The starting design is a 63-residue minibinder that lays two helices against an HTH araC/xylS-type domain-containing protein.

Target: MWSVVANINLSFEEMWDRIIACDRKYDGLFFTAVKTTKIYCRPSCRSRKPKKINVEFYHNIETVEGAGFRPCKRCKPEIGQSPQVEIVRDTITFLVNHYKQCLTLKDIANQVGLSPFYLERLFKQETSETPRAYLEKIRIDKAAHLLKCTTMTNLEICYEVGFQSPSNFYKVFRDLKNCSPSEYRKELQNELG

Starting binder: MLEELYRRYERAQLKLIYLQRELRRSPGGEDAARYRRLIAIYQRMVHRMEREIRRLERRAAAQ

Predicted complex (target, then binder):
């Protein structure tokens, strides 16, 4: 079994939030193209952030370079193309695109064409985490986005992003964001305010 | 020993993934039957290596 690599299913706003956070979890899954400089970057690039209106996002190096953009010399987004890294990126793309589903290690491994044994070792080698731990982080990124962009209740968001119990959702959210979902939403309102 | 076995295992896994991708690109091609045979061989090979790696790891952990 092998998966056809789909484009990562993130909105413009979601990708924007990831580059503002300099989020390494999404490196290689999309690229930030700055229209004014004609340079493209990885999400974790620490260079000065462009104005939002000057940004386009691309899903692979071929398309962004075909559009006339050149790689950033600071973050070197074109490097890191080993087969092992590609497999891990394919796995993360699958997790981002299917985060709502109840996924076991076996389900994830079957989708990317690997044994569960090899996938877990490779993924931990490349990311220092398990695929399921990564899935949990992705679900929290999605929850944070919904808190920002909707009026959904915390309970509705919990189930919408694929958690099966509210207590686990609140615990994981606090562990990763250092505040409750309600506190997170309140902070966003103050910052806009 | 365990490190070398794992290195060989990883090379075999990467070859298996390559063969599977090639077959998917051209499932009715002239080489499809050959790829299917090679995939079966590599699948058995990686399965045996996985068992051996797990066995050696259990032995090491019991030390």

Every structure and binding effect described here is computed rather than measured. Along binder helix 1, Y9, E10 and Q13 gather around target Y118, I17 meets target L114, and R21 and R24 reach target W2. From helix 2, E50, I53 and R54 lean on target F117, and E50 also hydrogen-bonds to target S115. Each candidate mutates the parent sequence, the best binder so far, and is compared with it.

What do E10->D, Q20->M and H47->L do together?

Prediction: The modelled interface improves. The shorter D10 trades a hydrogen bond to target Y118 for a salt bridge with target R121. M20 settles against target W2, G113 and L114, a largely nonpolar patch that glutamine only grazed, while L47 makes little contact. The pose shifts, and no single mutation can take the credit. All three are kept.

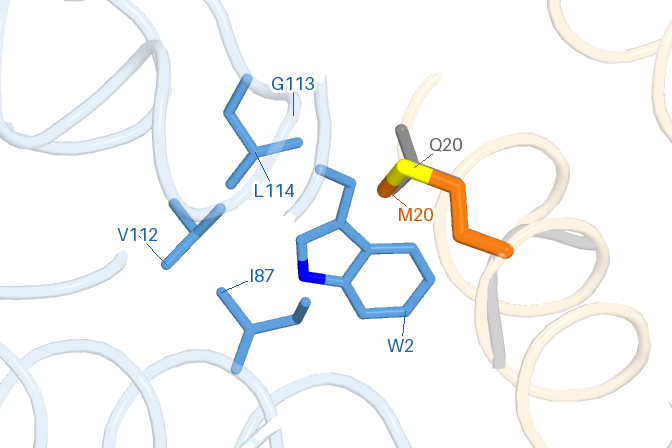
Q20->M near target W2, G113 and L114, with the old binder laid onto the new pose (old side chain gray, new orange, target blue). Only one of the repeated predictions is pictured each time, with dashes for its possible hydrogen bonds; the description keeps to bonds found in a majority of the models.

How does a candidate with Q13->Y, L16->Y and R21->S fare?

Prediction: It outperforms the parent sequence in silico. Y13 keeps the contact with target Y118, adds L114 and hydrogen-bonds to S115, while Y16 hydrogen-bonds to the backbone of target G113. These gains plausibly outweigh the salt bridge to target E86 lost with R21. All three mutations carry forward.

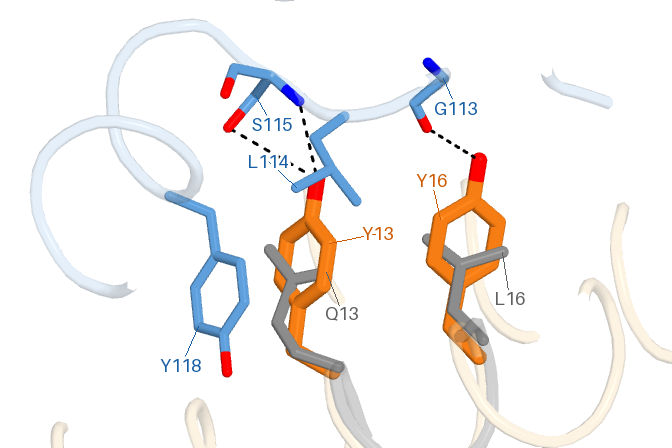
Q13->Y and L16->Y beside target G113, L114, S115 and Y118.

What follows from Y6->E, Y9->L and E50->D?

Prediction: Affinity is expected to fall sharply, so the parent sequence stays. L9 loses tyrosine's contacts with target F117 and Y118. E6 forms a salt bridge with target R121 and D50 still bonds to target S115, but both leave F117. Uncovering that aromatic ring is a likely cost.

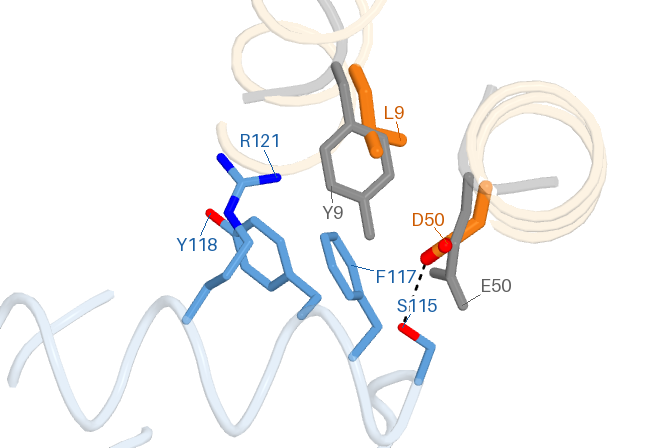
E50->D and Y9->L with target S115, F117 and Y118.

What about L14->N, Y16->F and E50->Q?

Prediction: This candidate underperforms badly in silico. It cannot be placed reliably, so only the old contacts offer clues. F16 lacks the hydroxyl that probably bonded to target G113, Q50 removes the charge beside target S115, and N14 replaces a leucine that rested on target Q84.

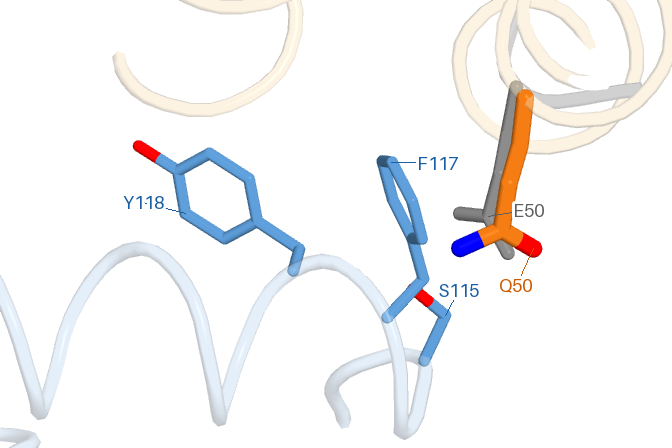
E50->Q laid onto the parent's pose, near target S115, F117 and Y118.

How does the interface respond to Y9->M and I53->V?

Prediction: The pair is expected to enhance affinity, and both are kept. Flexible M9 preserves packing on target F117 and Y118, so this position seems not to need a ring. V53 draws back from F117, while D10 gains a hydrogen bond to Y118 and Y16 meets target L114. Other contacts disappear, leaving the cause uncertain.

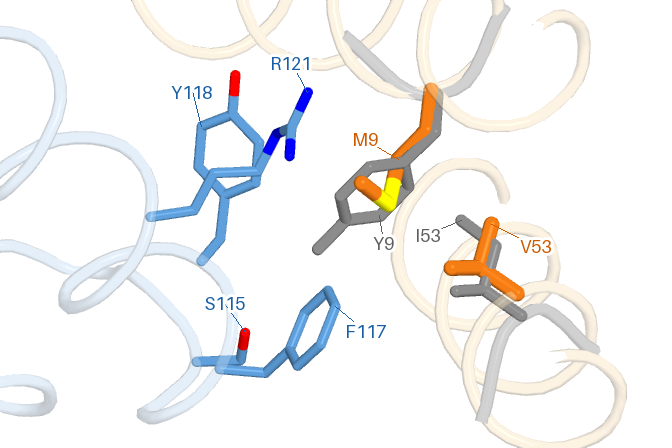
Y9->M and I53->V around target F117, Y118 and R121.

What happens with Y6->E and R54->Q?

Prediction: The modelled interface is about as good as before, and neither mutation is adopted. E6 replaces packing on target R121 with a salt bridge, and Q54 lies against target F117 as arginine did. Both look like even exchanges.

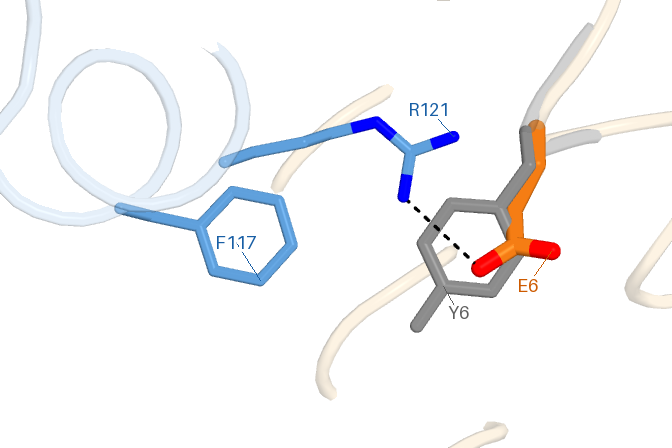
Y6->E beside target F117 and R121.

Where do Y13->R and L14->A lead?

Prediction: The modelled interface deteriorates severely. R13 holds none of tyrosine's contacts with target L114, S115 and Y118, and the binder adopts a different pose, with A14 on target W2. A charged side chain probably suits the ring's former site poorly.

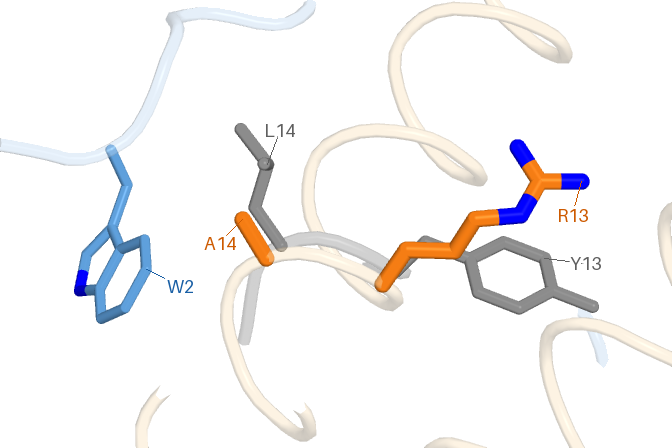
Y13->R and L14->A with target W2, the old binder laid onto the new pose.

What is the effect of Y6->F and Y13->F?

Prediction: A large reduction in affinity is expected. Both rings still pack, but F13 cannot hydrogen-bond to target S115. Binder Y16 and I17 also come off target L114, and R24 off target W2. The Y13 hydroxyl is the likelier loss, although it is not tested alone.

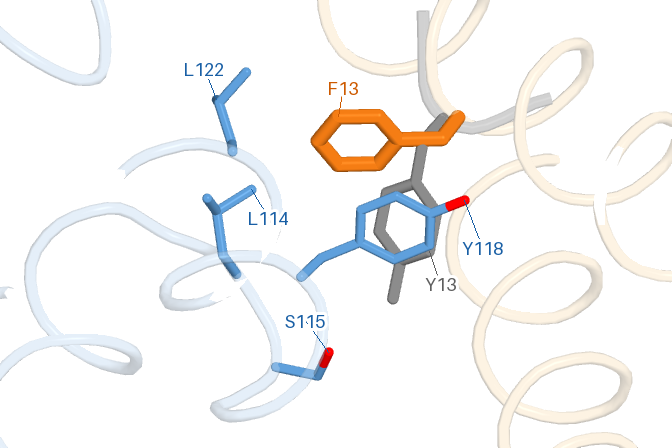
Y13->F among target L114, S115, Y118 and L122.

How do R24->K, Q43->N and R54->Q compare with the parent sequence?

Prediction: They underperform it by far in silico. K24 loses both target W2 and the salt bridge to target D90. The pose shifts, bringing N43 to target T153 and taking Q54 off target F117. The new contact apparently cannot compensate.

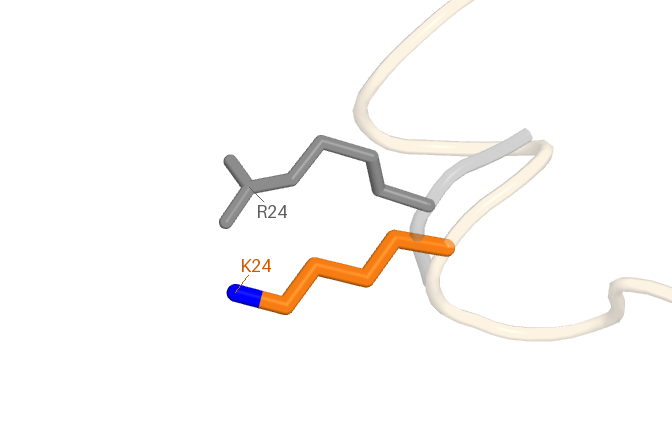
R24->K, with the old binder laid onto the new pose and no target residue close enough to draw.

What comes of Y6->E with V46->A?

Prediction: Expected affinity is essentially unchanged, and the parent sequence stands. E6 again pairs with target R121, while position 46 has no lasting contact before or after, which may explain its tolerance.

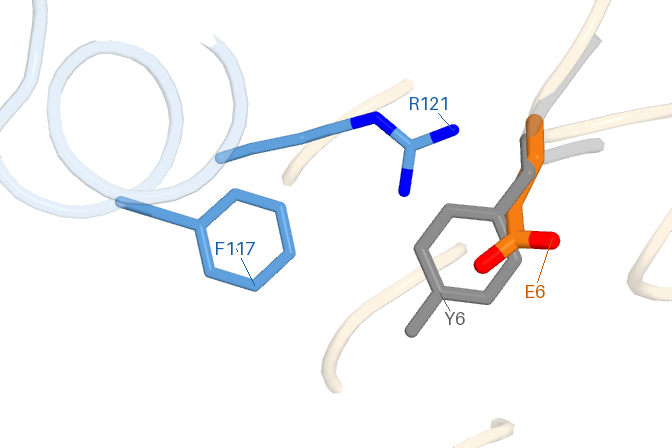
Y6->E near target R121 and F117.

What if Y13->F is paired with E50->T?

Prediction: The modelled interface deteriorates greatly, and no dependable pose emerges. Y13 and E50 both hydrogen-bonded to target S115. Phenylalanine cannot, and threonine may be too short, so that serine could lose both partners.

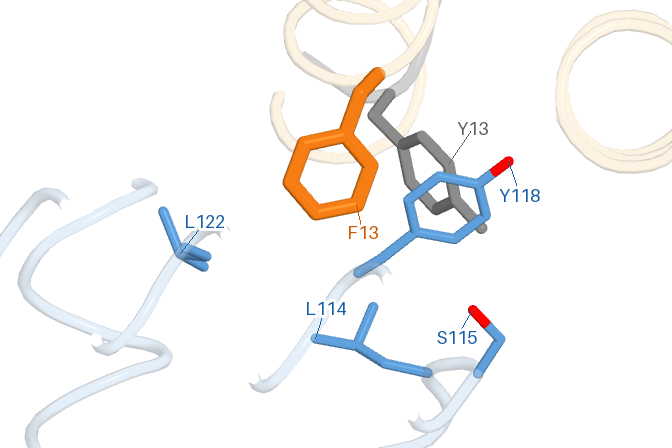
Y13->F beside target L114, S115 and Y118.

How does the binder take Y18->M, R24->K and R54->Q?

Prediction: It underperforms heavily in silico. K24 retains the salt bridge to target D90 but leaves target W2, and binder S21 slips off target P83. M18 only brushes P83, and Q54 stays on target F117. Charge alone seems insufficient at position 24, where arginine's flat end may suit tryptophan.

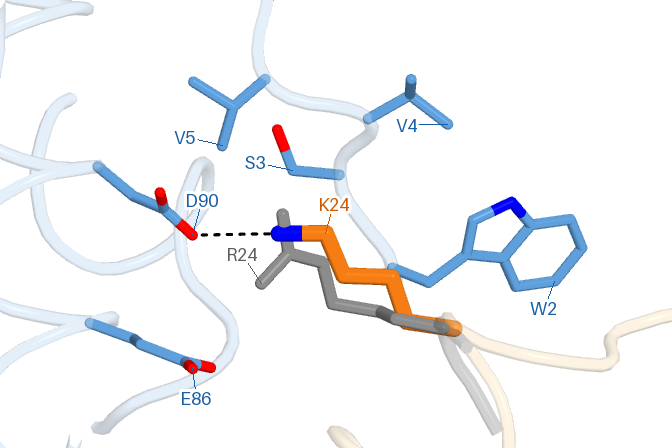
R24->K with target W2, E86 and D90.

What do Y13->N and R24->N change?

Prediction: They are expected to reduce affinity steeply. N13 touches target Y118 but loses L114 and S115, while N24 scarcely reaches target W2 and loses D90. Asparagine is probably too small for either role.

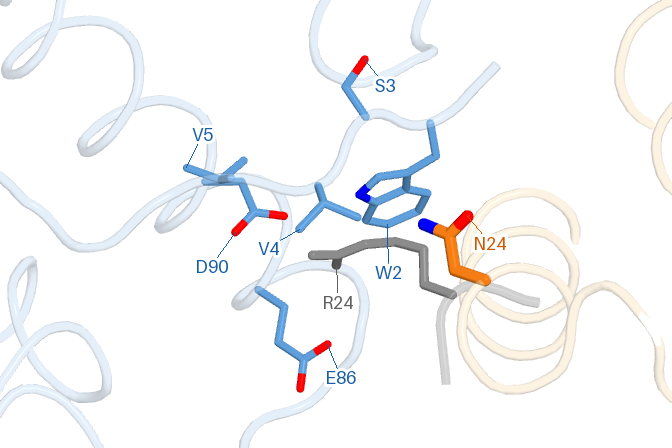
R24->N near target W2 and D90.

How does S21->G combine with E50->D?

Prediction: The candidate falls far below the parent sequence in silico, with no trustworthy pose. Glycine removes the side chain beside target P83 and may loosen helix 1. Aspartate may be too short to span target S115 and F117.

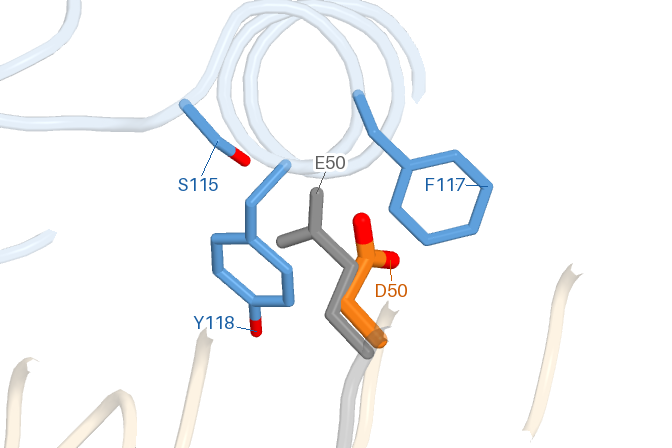
E50->D laid onto the parent's pose, beside target S115, F117 and Y118.

What is the outcome of L23->R, R24->S and R54->H?

Prediction: Much weaker affinity is expected. S24 reaches neither target W2 nor D90, probably because serine is short and uncharged, and binder S21 leaves target P83. R23 only skims target M1 and W2, while H54 keeps the contact with target F117.

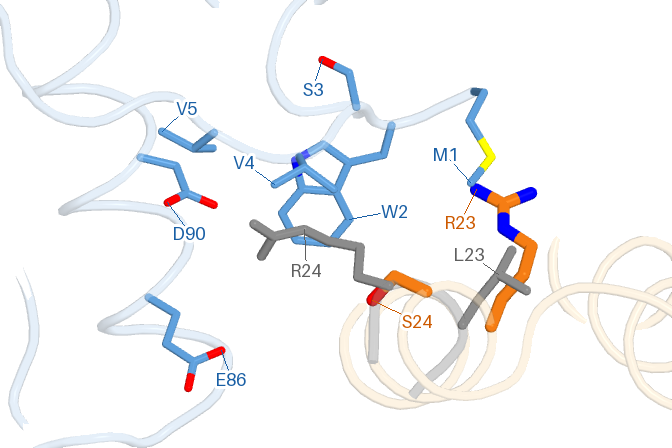
R24->S and L23->R near target M1, W2 and D90.

What results from Y16->H, I17->K and S21->P?

Prediction: The modelled interface deteriorates drastically. Placement is too uncertain to read new contacts, but lysine puts a charge where I17 met nonpolar target P83 and L114. Histidine may miss target G113, and proline could distort the helix.

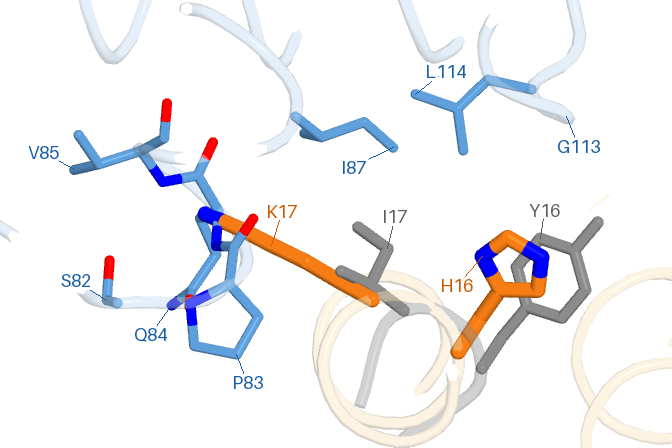
I17->K and Y16->H laid onto the parent's pose, near target P83, G113 and L114.

How does a candidate carrying Y6->K, Y13->F and I17->M perform?

Prediction: It underperforms by a wide margin in silico and yields no reliable pose. K6 may repel target R121, F13 lacks the hydroxyl for target S115, and M17 may fit target P83 and L114 less well than isoleucine.

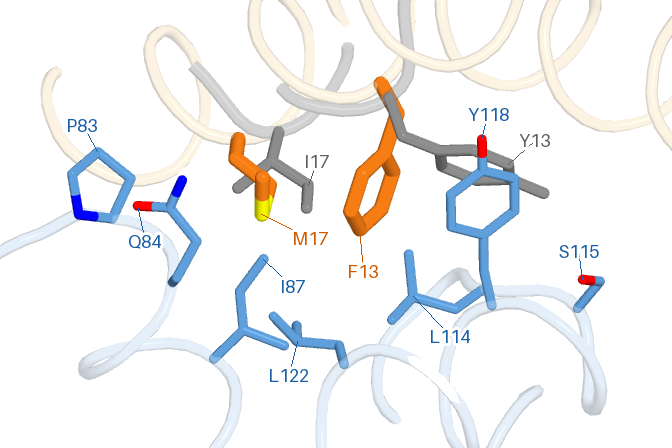
I17->M and Y13->F with target P83, L114, S115 and Y118.

The best design overall is the parent sequence that gained Y9->M and I53->V, on top of E10->D, Q13->Y, L16->Y, Q20->M, R21->S and H47->L. It far outperforms the starting design in silico, and its interface is predicted with confidence.

Final binder: MLEELYRRMDRAYLKYIYLMSELRRSPGGEDAARYRRLIAIYQRMVLRMEREVRRLERRAAAQ

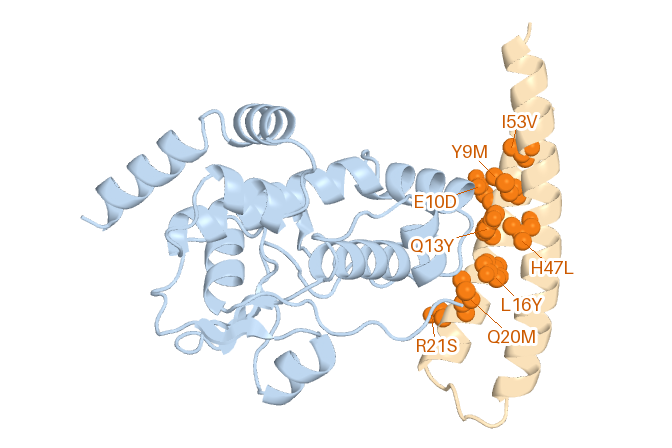
The whole final complex, with the target pale blue, the binder pale orange and the side chains that differ from the start as orange spheres.

Because the mutations come in groups, each position's role is an inference. The predictions favor a binder centred on Y13, whose ring meets target L114 and Y118 while its hydroxyl bonds to target S115. They also favor glutamate at 50 to span target S115 and F117, and arginine at 24 to engage both target W2 and D90. Supporting these are methionine at 9 on target F117 and Y118, aspartate at 10 facing target R121, tyrosine at 16 bonding to target G113, and nonpolar I17 and M20 covering target P83, L114 and W2. Binder positions 6, 46 and 54 appear more forgiving. The predictions argue against removing the hydroxyl at 13, shortening or neutralizing E50, replacing R24 even with lysine, adding a positive charge at 13 or 17, and putting glycine or proline at 21.